# Reading an antibody interface on a polysaccharide deacetylase

The target is a polysaccharide deacetylase family protein from a Chitinophagaceae bacterium, possibly just one domain of it. Its site is mostly helical, with a few loop residues, and mixes charged and hydrophobic side chains.

Target sequence: MKVLCSANTTEKLIAISFDDGPVQQYTPQVLEVLKEQKVPAAFFCIGKRIVENESLFRQVHEQGHIIGNHSFSHKPLFDLLPAGQMMHDVRMTDAAIKESIGLQPKLFRPPYGITTPAMKKTMIKGGYTAIGWSIRSFDTMAKDEKKLLNKLIRLLRPGAIILLHDTQKITLSILPRFIQAARNEGYEFERLDKLLNVKGYA

Starting antibody Fv, heavy and light variable domains: VH: EVKLLESGPGLVAPSESLSITCTISGFSVTYLHVSWIRQPPGKGLEWLGVIWSDGSTNFNSLFKSRLSITRDNSKSQVFLEMDSLQTDDTAMYYCAKLLAGAIFLYWGQGTSVTVSS VL: EIVMTQSPKFMSTSIGDRVNITCKATQNVGNYVTWYQQKPGQSPQALIFLASDRLTGVPARFTGSGSGTDFTLTINNVKSEDLADYFCLQLYSLPFTFGSGTKLEIK

Structure prediction before any mutation:
């Protein structure tokens, strides 16, 4: 199984992605920044949060962003589940997505970024495209806005996939400045499925 | 937010039929799995049946000979019909949305049906 | 049909106490159990699903545990607003079946 972590391109095109949402606390404001700046993004959503936030989740899709599967519960030790239990968890999130926006997702990002034999079996059986990253922000642990912003800008490369979390206040805080700085470096944002030339939905 | 609202006749005579409407707003009915659930006065909840997003149905075997569940996609309505009512069919009737095969999170407020001669 | 045997039927408790409500399924239902709270005159409201996953906005004093056939809802540090009926539900197989309910009263 191949995990796609970047696009093979020399063009200054990048994809921004957000894990673990949607959350009422920050996701609406992240969407507002993306709309104002005209940036398409990928959202790898937790199925539990989709079922609790269907109206907000639908807004993510309606505003043109691509939706991926990020498991249902995102529990610790998800990667140690037997393949059958793992497939069931992942399919609950597919059901939540289909019940909300009418589409079957094909993009999956593993919780905690860990792949195992059970994960590979699940991805193959389910026909998912596994998505990684080439720029890991560590925004969940970051405390310094300038340091986080400067790190992201320094790591930019053509075809990069950037991992952020719309569950983090610091991510929301730096997002407008990051977008502007990336554009000043000559980068443009492309939706993940187009950047990777993969099918986002069945 | 999805909202469900039941409407029904209130009072029905024994041996007659019941028709209850669940009106759904905020979401397309063709994406939803909608169940009917009832609660007799002072008692627990009984699952009656479901209409799945694809229009297929399943019924609780205790009631299946008397039940029909249909929907009108253009009006965003789901209908429960029940024949041959008896006094023990007196209950609060709810429609509820099944999510991810795992939870009834959104319920209507319910409509009271009394079966009395 | 899977029967959900819920106990106790009634419980009278004091503010600050710990309460356990149990459901026992006649068959293995995995973790497909949801717990509901129903206050007088209201529709049921979900507290916990998949046996242990607390819904957003539900106080942390509500916890769910168990798998297979034995399930418990625990209310720690009971408060006056917890006066309600409580129901379990299995969503493993059709027909979906509820426990008979527990009426919680506060002394």
């Amino acid at each position: 199984m191949k995990v796609l972590c970047s696009a093979n391109t020399t063009e200054k095109l990048i994809a921004i992605s957000f894990d673990d949402g949607p959350v009422q606390q920050y996701t609406p404001q992240v969407l507002e920044v993306l709309k104002e700046q005209k940036v398409p993004a990928a959202f790898f959503c937790i199925g539990k949060r989709i079922v609790e936030n269907e109206s907000l989740f639908r807004q993510v899709h309606e505003q043109g962003h691509i939706i991926g599967n990020h498991s249902f519960s995102h529990k610790p030790l998800f990667d140690l589940l037997p393949a059958g239990q793992m497939m069931h968890d992942v399919r609950m999130t597919d059901a939540a997505i289909k019940e909300s926006i009418g589409l079957q997702p094909k993009l999956f990002r593993p919780p905690y970024g860990i792949t195992t034999p059970a994960m590979k079996k699940t991805m193959i059986k389910g026909g998912y495209t596994a998505i990684g990253w080439s720029i890991r922000s560590f925004d969940t642990m970051a405390k310094d806005e300038k340091k986080l912003l400067n790190k992201l800008i320094r790591l930019l490369r053509p075809g990069a996939i950037i991992l952020l979390h719309d569950t983090q206040k610091i991510t929301l805080s730096i997002l407008p400045r990051f977008i502007q700085a990336a554009r000043n470096e000559g980068y443009e944002f492309e939706r993940l499925d187009k950047l990777l030339n993969v099918k986002g939905y069945a | 937010e999805v909202k469900l609202l039941e409407s029904g006749p209130g009072l029905v005579a024994p041996s007659e039929s019941l028709s209850i409407t669940c009106t759904i707003s905020g979401f397309s009915v063709t994406y939803l799995h909608v169940s009917w659930i009832r609660q007799p006065p002072g008692k627990g909840l009984e699952w009656l049946g479901v209409i799945w997003s694809d229009g297929s149905t399943n019924f609780n075997s205790l009631f299946k000979s008397r039940l029909s569940i249909t929907r009108d996609n253009s009006k965003s309505q789901v209908f429960l019909e029940m024949d041959s009512l008896q006094t023990d069919d007196t209950a609060m009737y709810y429609c509820a949305k099944l999510l991810a095969g795992a939870i009834f999170l959104y319920w209507g407020q319910g409509t009271s049906v009394t079966v009395s001669s | 049909e899977i029967v959900m045997t819920q106990s106790p039927k009634f419980m009278s408790t004091s503010i600050g106490d710990r309460v356990n409500i149990t459901c026992k399924a006649t068959q293995n239902v995995g973790n497909y159990v949801t717990w509901y709270q129903q206050k007088p005159g209201q529709s049921p409201q979900a507290l916990i699903f998949l046996a242990s996953d607390r819904l957003t906005g539900v106080p942390a004093r509500f916890t769910g545990s168990g798998s297979g056939t034995d399930f418990t809802l625990t209310i720690n540090n009971v408060k006056s607003e917890d006066l309600a009926d409580y129901f379990c539900l299995q969503l493993y197989s059709l027909p979906f079946t509820f426990g008979s309910g527990t009426k919680l009263e506060i002394k």

Numbering runs sequentially along each chain, not by an antibody scheme. The structures and binding changes described here are computed predictions, not experimental observations. Each mutant carries one edit to the incumbent, the best design so far.

## 1. Heavy leucine 99 to phenylalanine

If heavy Leu99 becomes phenylalanine, affinity will probably increase. In CDR-H3, the leucine rests against target Val51 alone, whereas the ring also reaches target Ile50, Glu54, Ala96 and Glu99. Its broad face appears to fill the space between helices better. That seems to outweigh losses elsewhere, including the salt bridge from light Asp53 to target Lys75. This mutant becomes the incumbent.

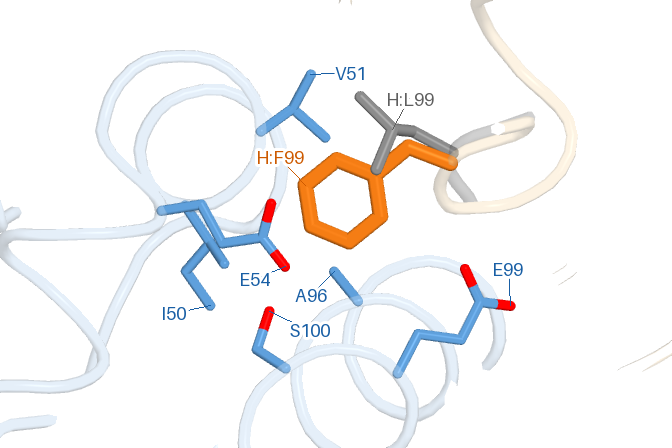
Heavy leucine 99 (gray) to phenylalanine (orange), with target Ile50, Val51, Glu54, Ala96, Glu99 and Ser100 in blue. Here and below, any dashes link polar atoms that lie close in one sampled model; the description keeps to bonds found in a majority of the models.

## 2. Heavy phenylalanine 99 to histidine

Histidine at heavy position 99 seems to hurt predicted binding badly. The mutant cannot be placed reliably on the target, so there are no new contacts to read. Histidine is aromatic too, but smaller and more polar, and is plausibly a poor partner for target Ile50, Val51 and Ala96. Phenylalanine stays.

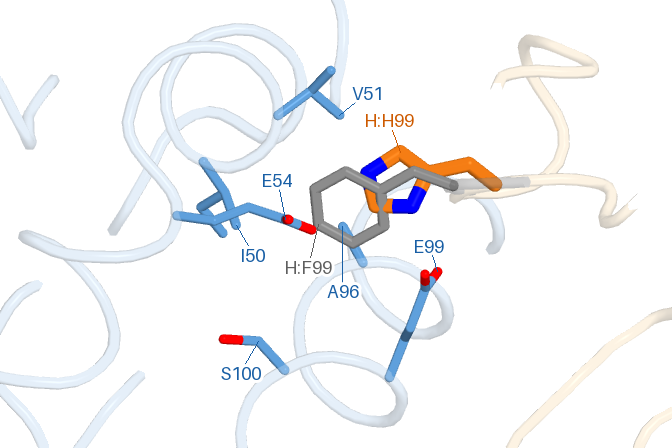
Heavy phenylalanine 99 to histidine, with target Ile50, Val51, Glu54, Ala96, Glu99 and Ser100.

## 3. Heavy asparagine 58 to serine

Placed in the incumbent, serine at heavy position 58 leaves modelled binding about where it was. Neither side chain makes lasting contact with the target from this CDR-H2 position, which probably explains the indifference. The edit is not kept.

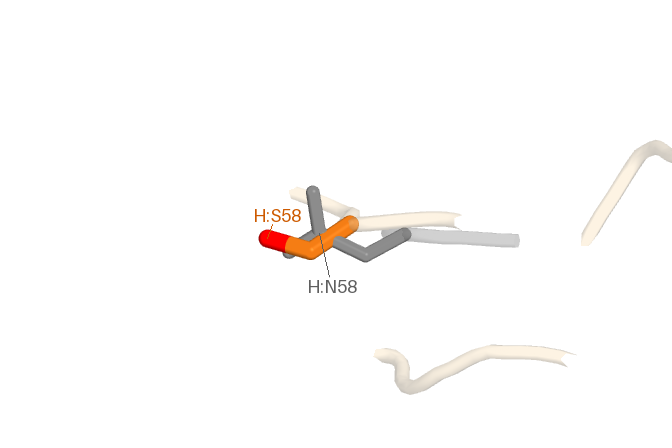
Heavy asparagine 58 to serine, with no target residue near enough to draw.

## 4. Heavy glycine 26 to threonine

With threonine replacing heavy Gly26, the computed interface is likely better than the incumbent's. The glycine, in CDR-H1, hydrogen-bonds through its backbone to target Arg58, while threonine holds no consistent contact. Elsewhere, light Phe49 regains target Lys48, and light Asp53 recovers its salt bridge to target Lys75. The local contacts do not explain the gain, though the antibody may seat a little differently. Threonine is carried forward.

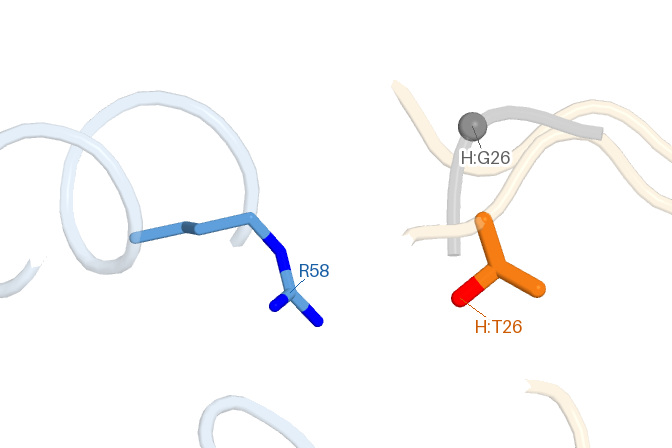
Heavy glycine 26 to threonine, with target Arg58.

## 5. Heavy tyrosine 31 to histidine

With histidine at heavy position 31, predicted binding weakens. This CDR-H1 tyrosine lies against target Glu99, Ile101 and Gly102, and the shorter histidine misses the isoleucine. Heavy Phe27 also leaves target Arg58, and the light Asp53 salt bridge breaks again. The larger ring may steady this edge of the interface. Tyrosine remains.

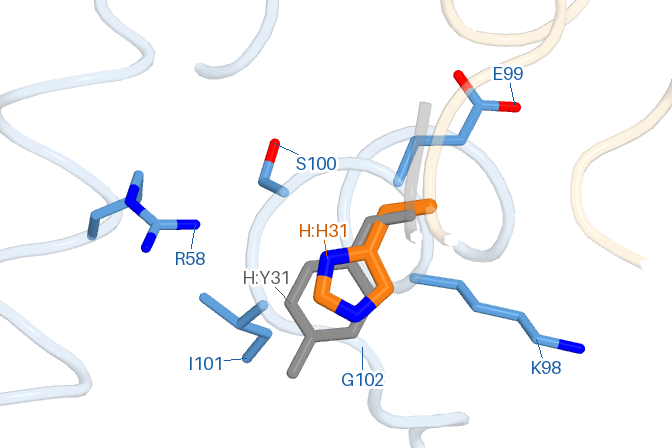
Heavy tyrosine 31 to histidine, with target Arg58 and Lys98 through Gly102.

## 6. Heavy tyrosine 106 to leucine

Should heavy Tyr106 become leucine, affinity is expected to fall sharply. The CDR-H3 tyrosine only grazes target Val51, Glu52 and Glu54, and leucine has no stable contact. More telling, heavy Phe99 loses target Ile50, Glu54 and Ala96. The tyrosine probably braces that ring, so a residue with little direct contact can still matter greatly. The incumbent stands.

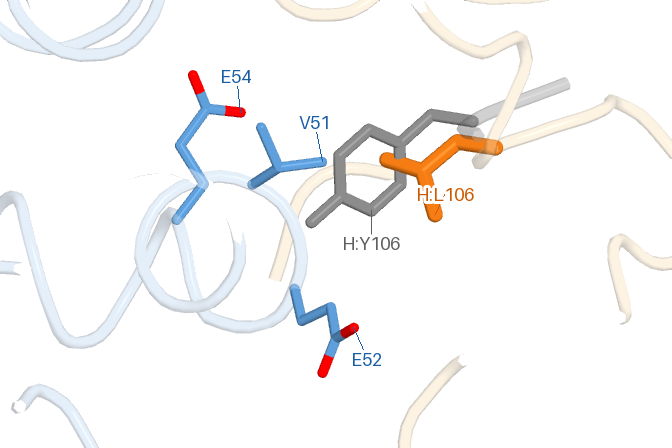
Heavy tyrosine 106 to leucine, with target Val51, Glu52 and Glu54.

## 7. Heavy valine 29 to isoleucine

Isoleucine at heavy position 29 seems not to matter for predicted binding. Neither residue engages the target steadily from this spot in CDR-H1. Light Tyr32 picks up target Met92 and light Asp53 pairs with target Lys48, but these additions bring no clear benefit. Valine is retained.

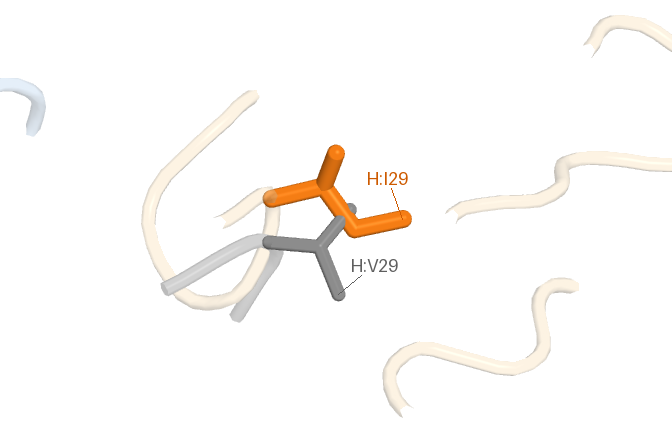
Heavy valine 29 to isoleucine, with no target residue close enough to show.

## 8. Light leucine 55 to phenylalanine

Introduced into the incumbent, phenylalanine at light position 55 shifts modelled binding far for the worse. The CDR-L2 leucine sits against target Glu52, but the mutant yields no trustworthy arrangement of the complex. A rigid, bulkier ring may not fit here. Leucine stays.

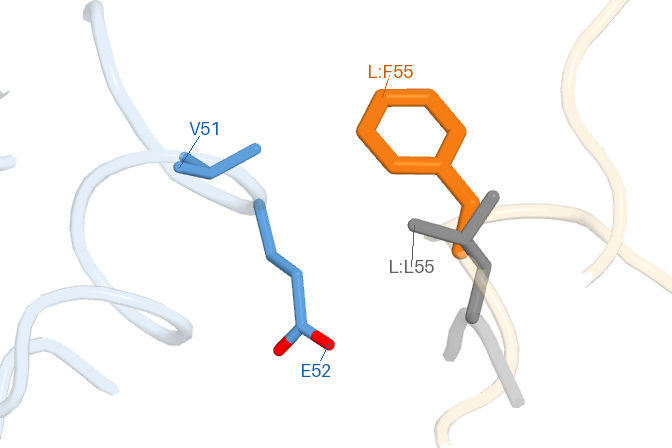
Light leucine 55 to phenylalanine, with target Val51 and Glu52.

## 9. Light leucine 55 to tyrosine

The computed interface with tyrosine at light position 55 is likely much worse than the incumbent's. Again, leucine's contact with target Glu52 gives way to an uncertain placement. A hydroxyl capable of hydrogen bonding does not rescue the ring, suggesting that size or shape is the shared problem. The incumbent is unchanged.

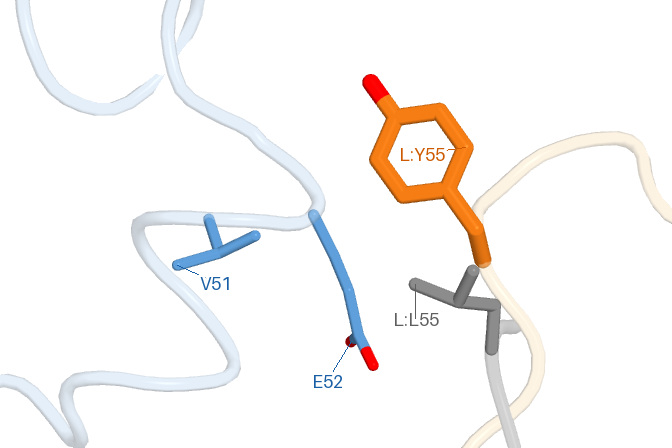
Light leucine 55 to tyrosine, with target Val51 and Glu52.

## 10. Heavy alanine 102 to leucine

With leucine at heavy position 102, predicted binding improves. The CDR-H3 alanine just brushes target Met92, while leucine settles against both it and target Phe72, plausibly burying more hydrophobic surface.

The antibody also shifts. Heavy Lys97 hydrogen-bonds to the backbone of target Glu99, heavy Phe99 adds target Ser100, and heavy Leu105 meets target Glu54. Heavy Phe27 and Tyr31 give up some packing in exchange, so the benefit may not be purely local. This mutant is the new incumbent.

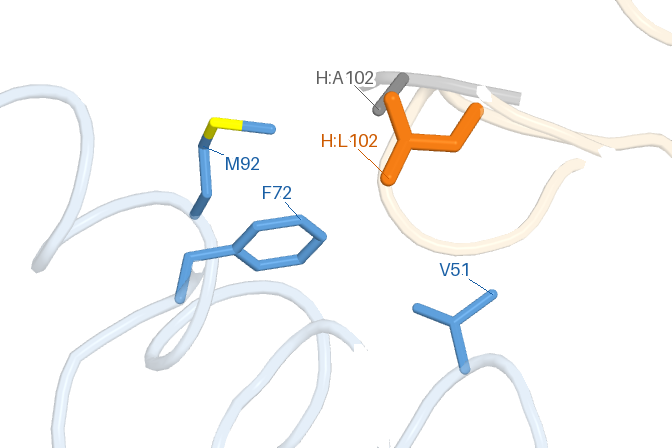
Heavy alanine 102 to leucine, with target Val51, Phe72 and Met92.

## 11. Heavy leucine 98 to glutamate

If heavy Leu98 becomes glutamate, affinity is predicted to drop steeply. This CDR-H3 leucine only skims target Glu99, but its replacement puts a negative charge beside that carboxylate. Repulsion is the likely cost, and the edit is dropped.

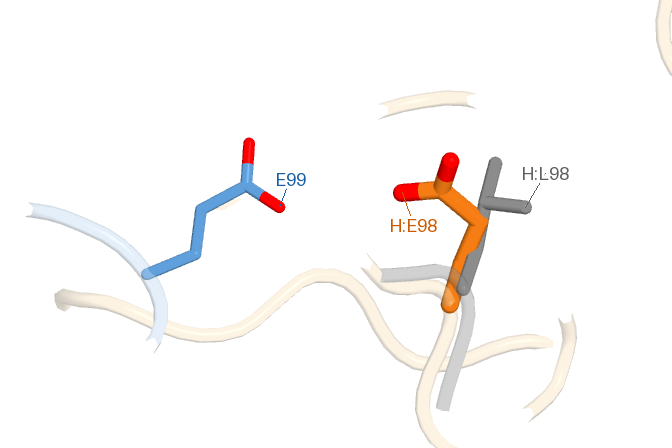
Heavy leucine 98 to glutamate, with target Glu99.

## 12. Heavy leucine 32 to serine

Serine at heavy position 32 seems to help modelled binding. Leucine makes glancing contact with target Glu99, and serine makes none that persists. The gains come elsewhere in CDR-H1: heavy Thr26 now meets target Arg58, and heavy Phe27 lies against target Glu54 and Arg58. A smaller side chain may let the loop settle closer to the helix. Serine joins the incumbent.

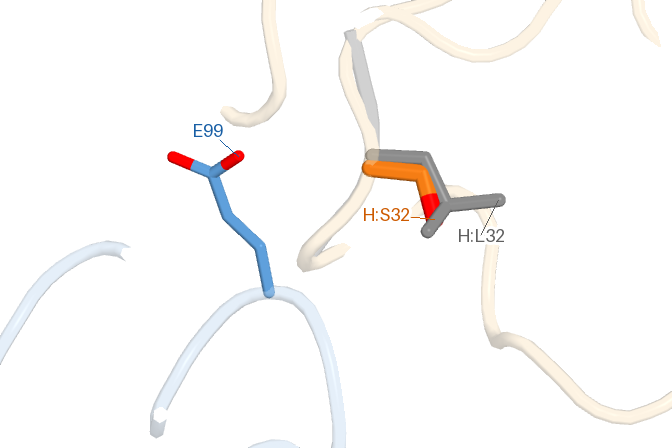
Heavy leucine 32 to serine, with target Glu99.

## 13. Light tyrosine 32 to histidine

Set into the incumbent, histidine at light position 32 leaves predicted binding essentially unchanged. This CDR-L1 tyrosine hydrogen-bonds to target His88 in the starting design but by now scarcely reaches it. Histidine has no regular contact, and apparently there is little to lose. Tyrosine is kept.

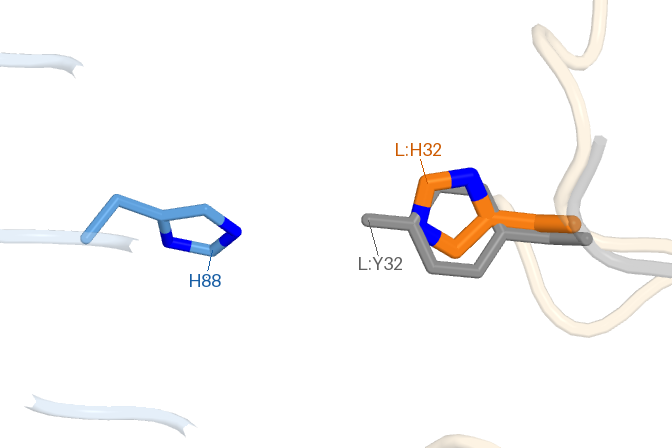
Light tyrosine 32 to histidine, with target His88.

## 14. Heavy alanine 100 to tyrosine

Tyrosine at heavy position 100 gives a computed interface that is likely worse than the incumbent's. Both residues keep a backbone hydrogen bond from CDR-H3 to target Glu99, but only alanine nestles against target Ala96. Although heavy His33 gains packing with target Glu99, heavy Phe99 loses target Ile50, Val51 and Ala96. The added bulk probably pries the neighbouring ring away. Alanine stays.

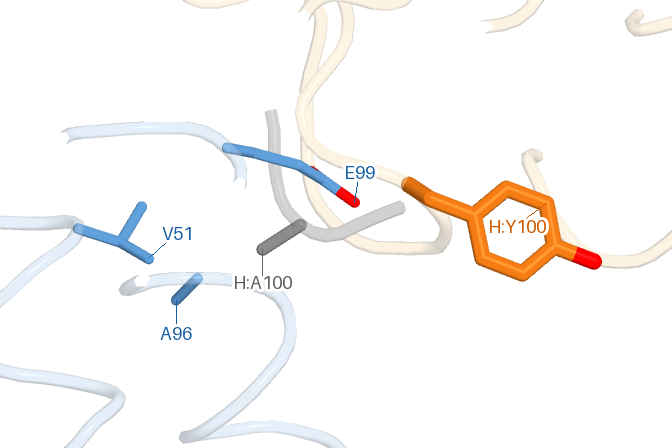
Heavy alanine 100 to tyrosine, with target Val51, Ala96 and Glu99.

## The resulting design

The best design of the series is mutant 12, predicted to bind far better than the start. It carries four heavy-chain edits: glycine 26 to threonine, leucine 32 to serine, leucine 99 to phenylalanine and alanine 102 to leucine.

Final sequence: VH: EVKLLESGPGLVAPSESLSITCTISTFSVTYSHVSWIRQPPGKGLEWLGVIWSDGSTNFNSLFKSRLSITRDNSKSQVFLEMDSLQTDDTAMYYCAKLFAGLIFLYWGQGTSVTVSS VL: EIVMTQSPKFMSTSIGDRVNITCKATQNVGNYVTWYQQKPGQSPQALIFLASDRLTGVPARFTGSGSGTDFTLTINNVKSEDLADYFCLQLYSLPFTFGSGTKLEIK

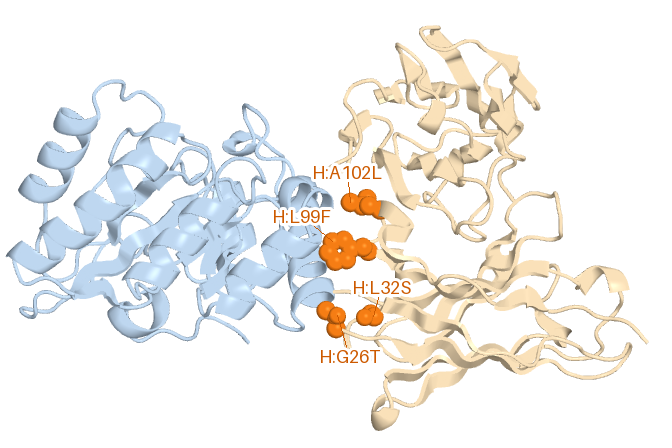
The final complex, with the target pale blue, the binder pale orange and side chains that differ from the start as orange spheres.

## What this target wants

The predictions favor a hydrophobic centre in heavy CDR-H3: Phe99 across target Ile50, Val51 and Ala96, and Leu102 against target Phe72 and Met92. Beside them, they prefer a small heavy Ala100 and an aromatic heavy Tyr106, which ends up hydrogen-bonded to target Glu54. Heavy His33, Lys97 and the Ala100 backbone supply hydrogen bonds to target Glu99.

In heavy CDR-H1, the preferred combination is Thr26, a large ring at Tyr31 and a small Ser32. On the light chain, aliphatic Leu55 suits the contact with target Glu52, flanked by light Phe49, Asp53 and Thr56. The edits at heavy 29, heavy 58 and light 32 make little predicted difference.

The predictions argue against histidine at heavy 31 or 99, leucine at heavy 106, large rings at light 55 or heavy 100, and a negative charge at heavy 98. Watch an edit's neighbours too, since the mutants that strip packing from heavy Phe99 are expected to bind less well.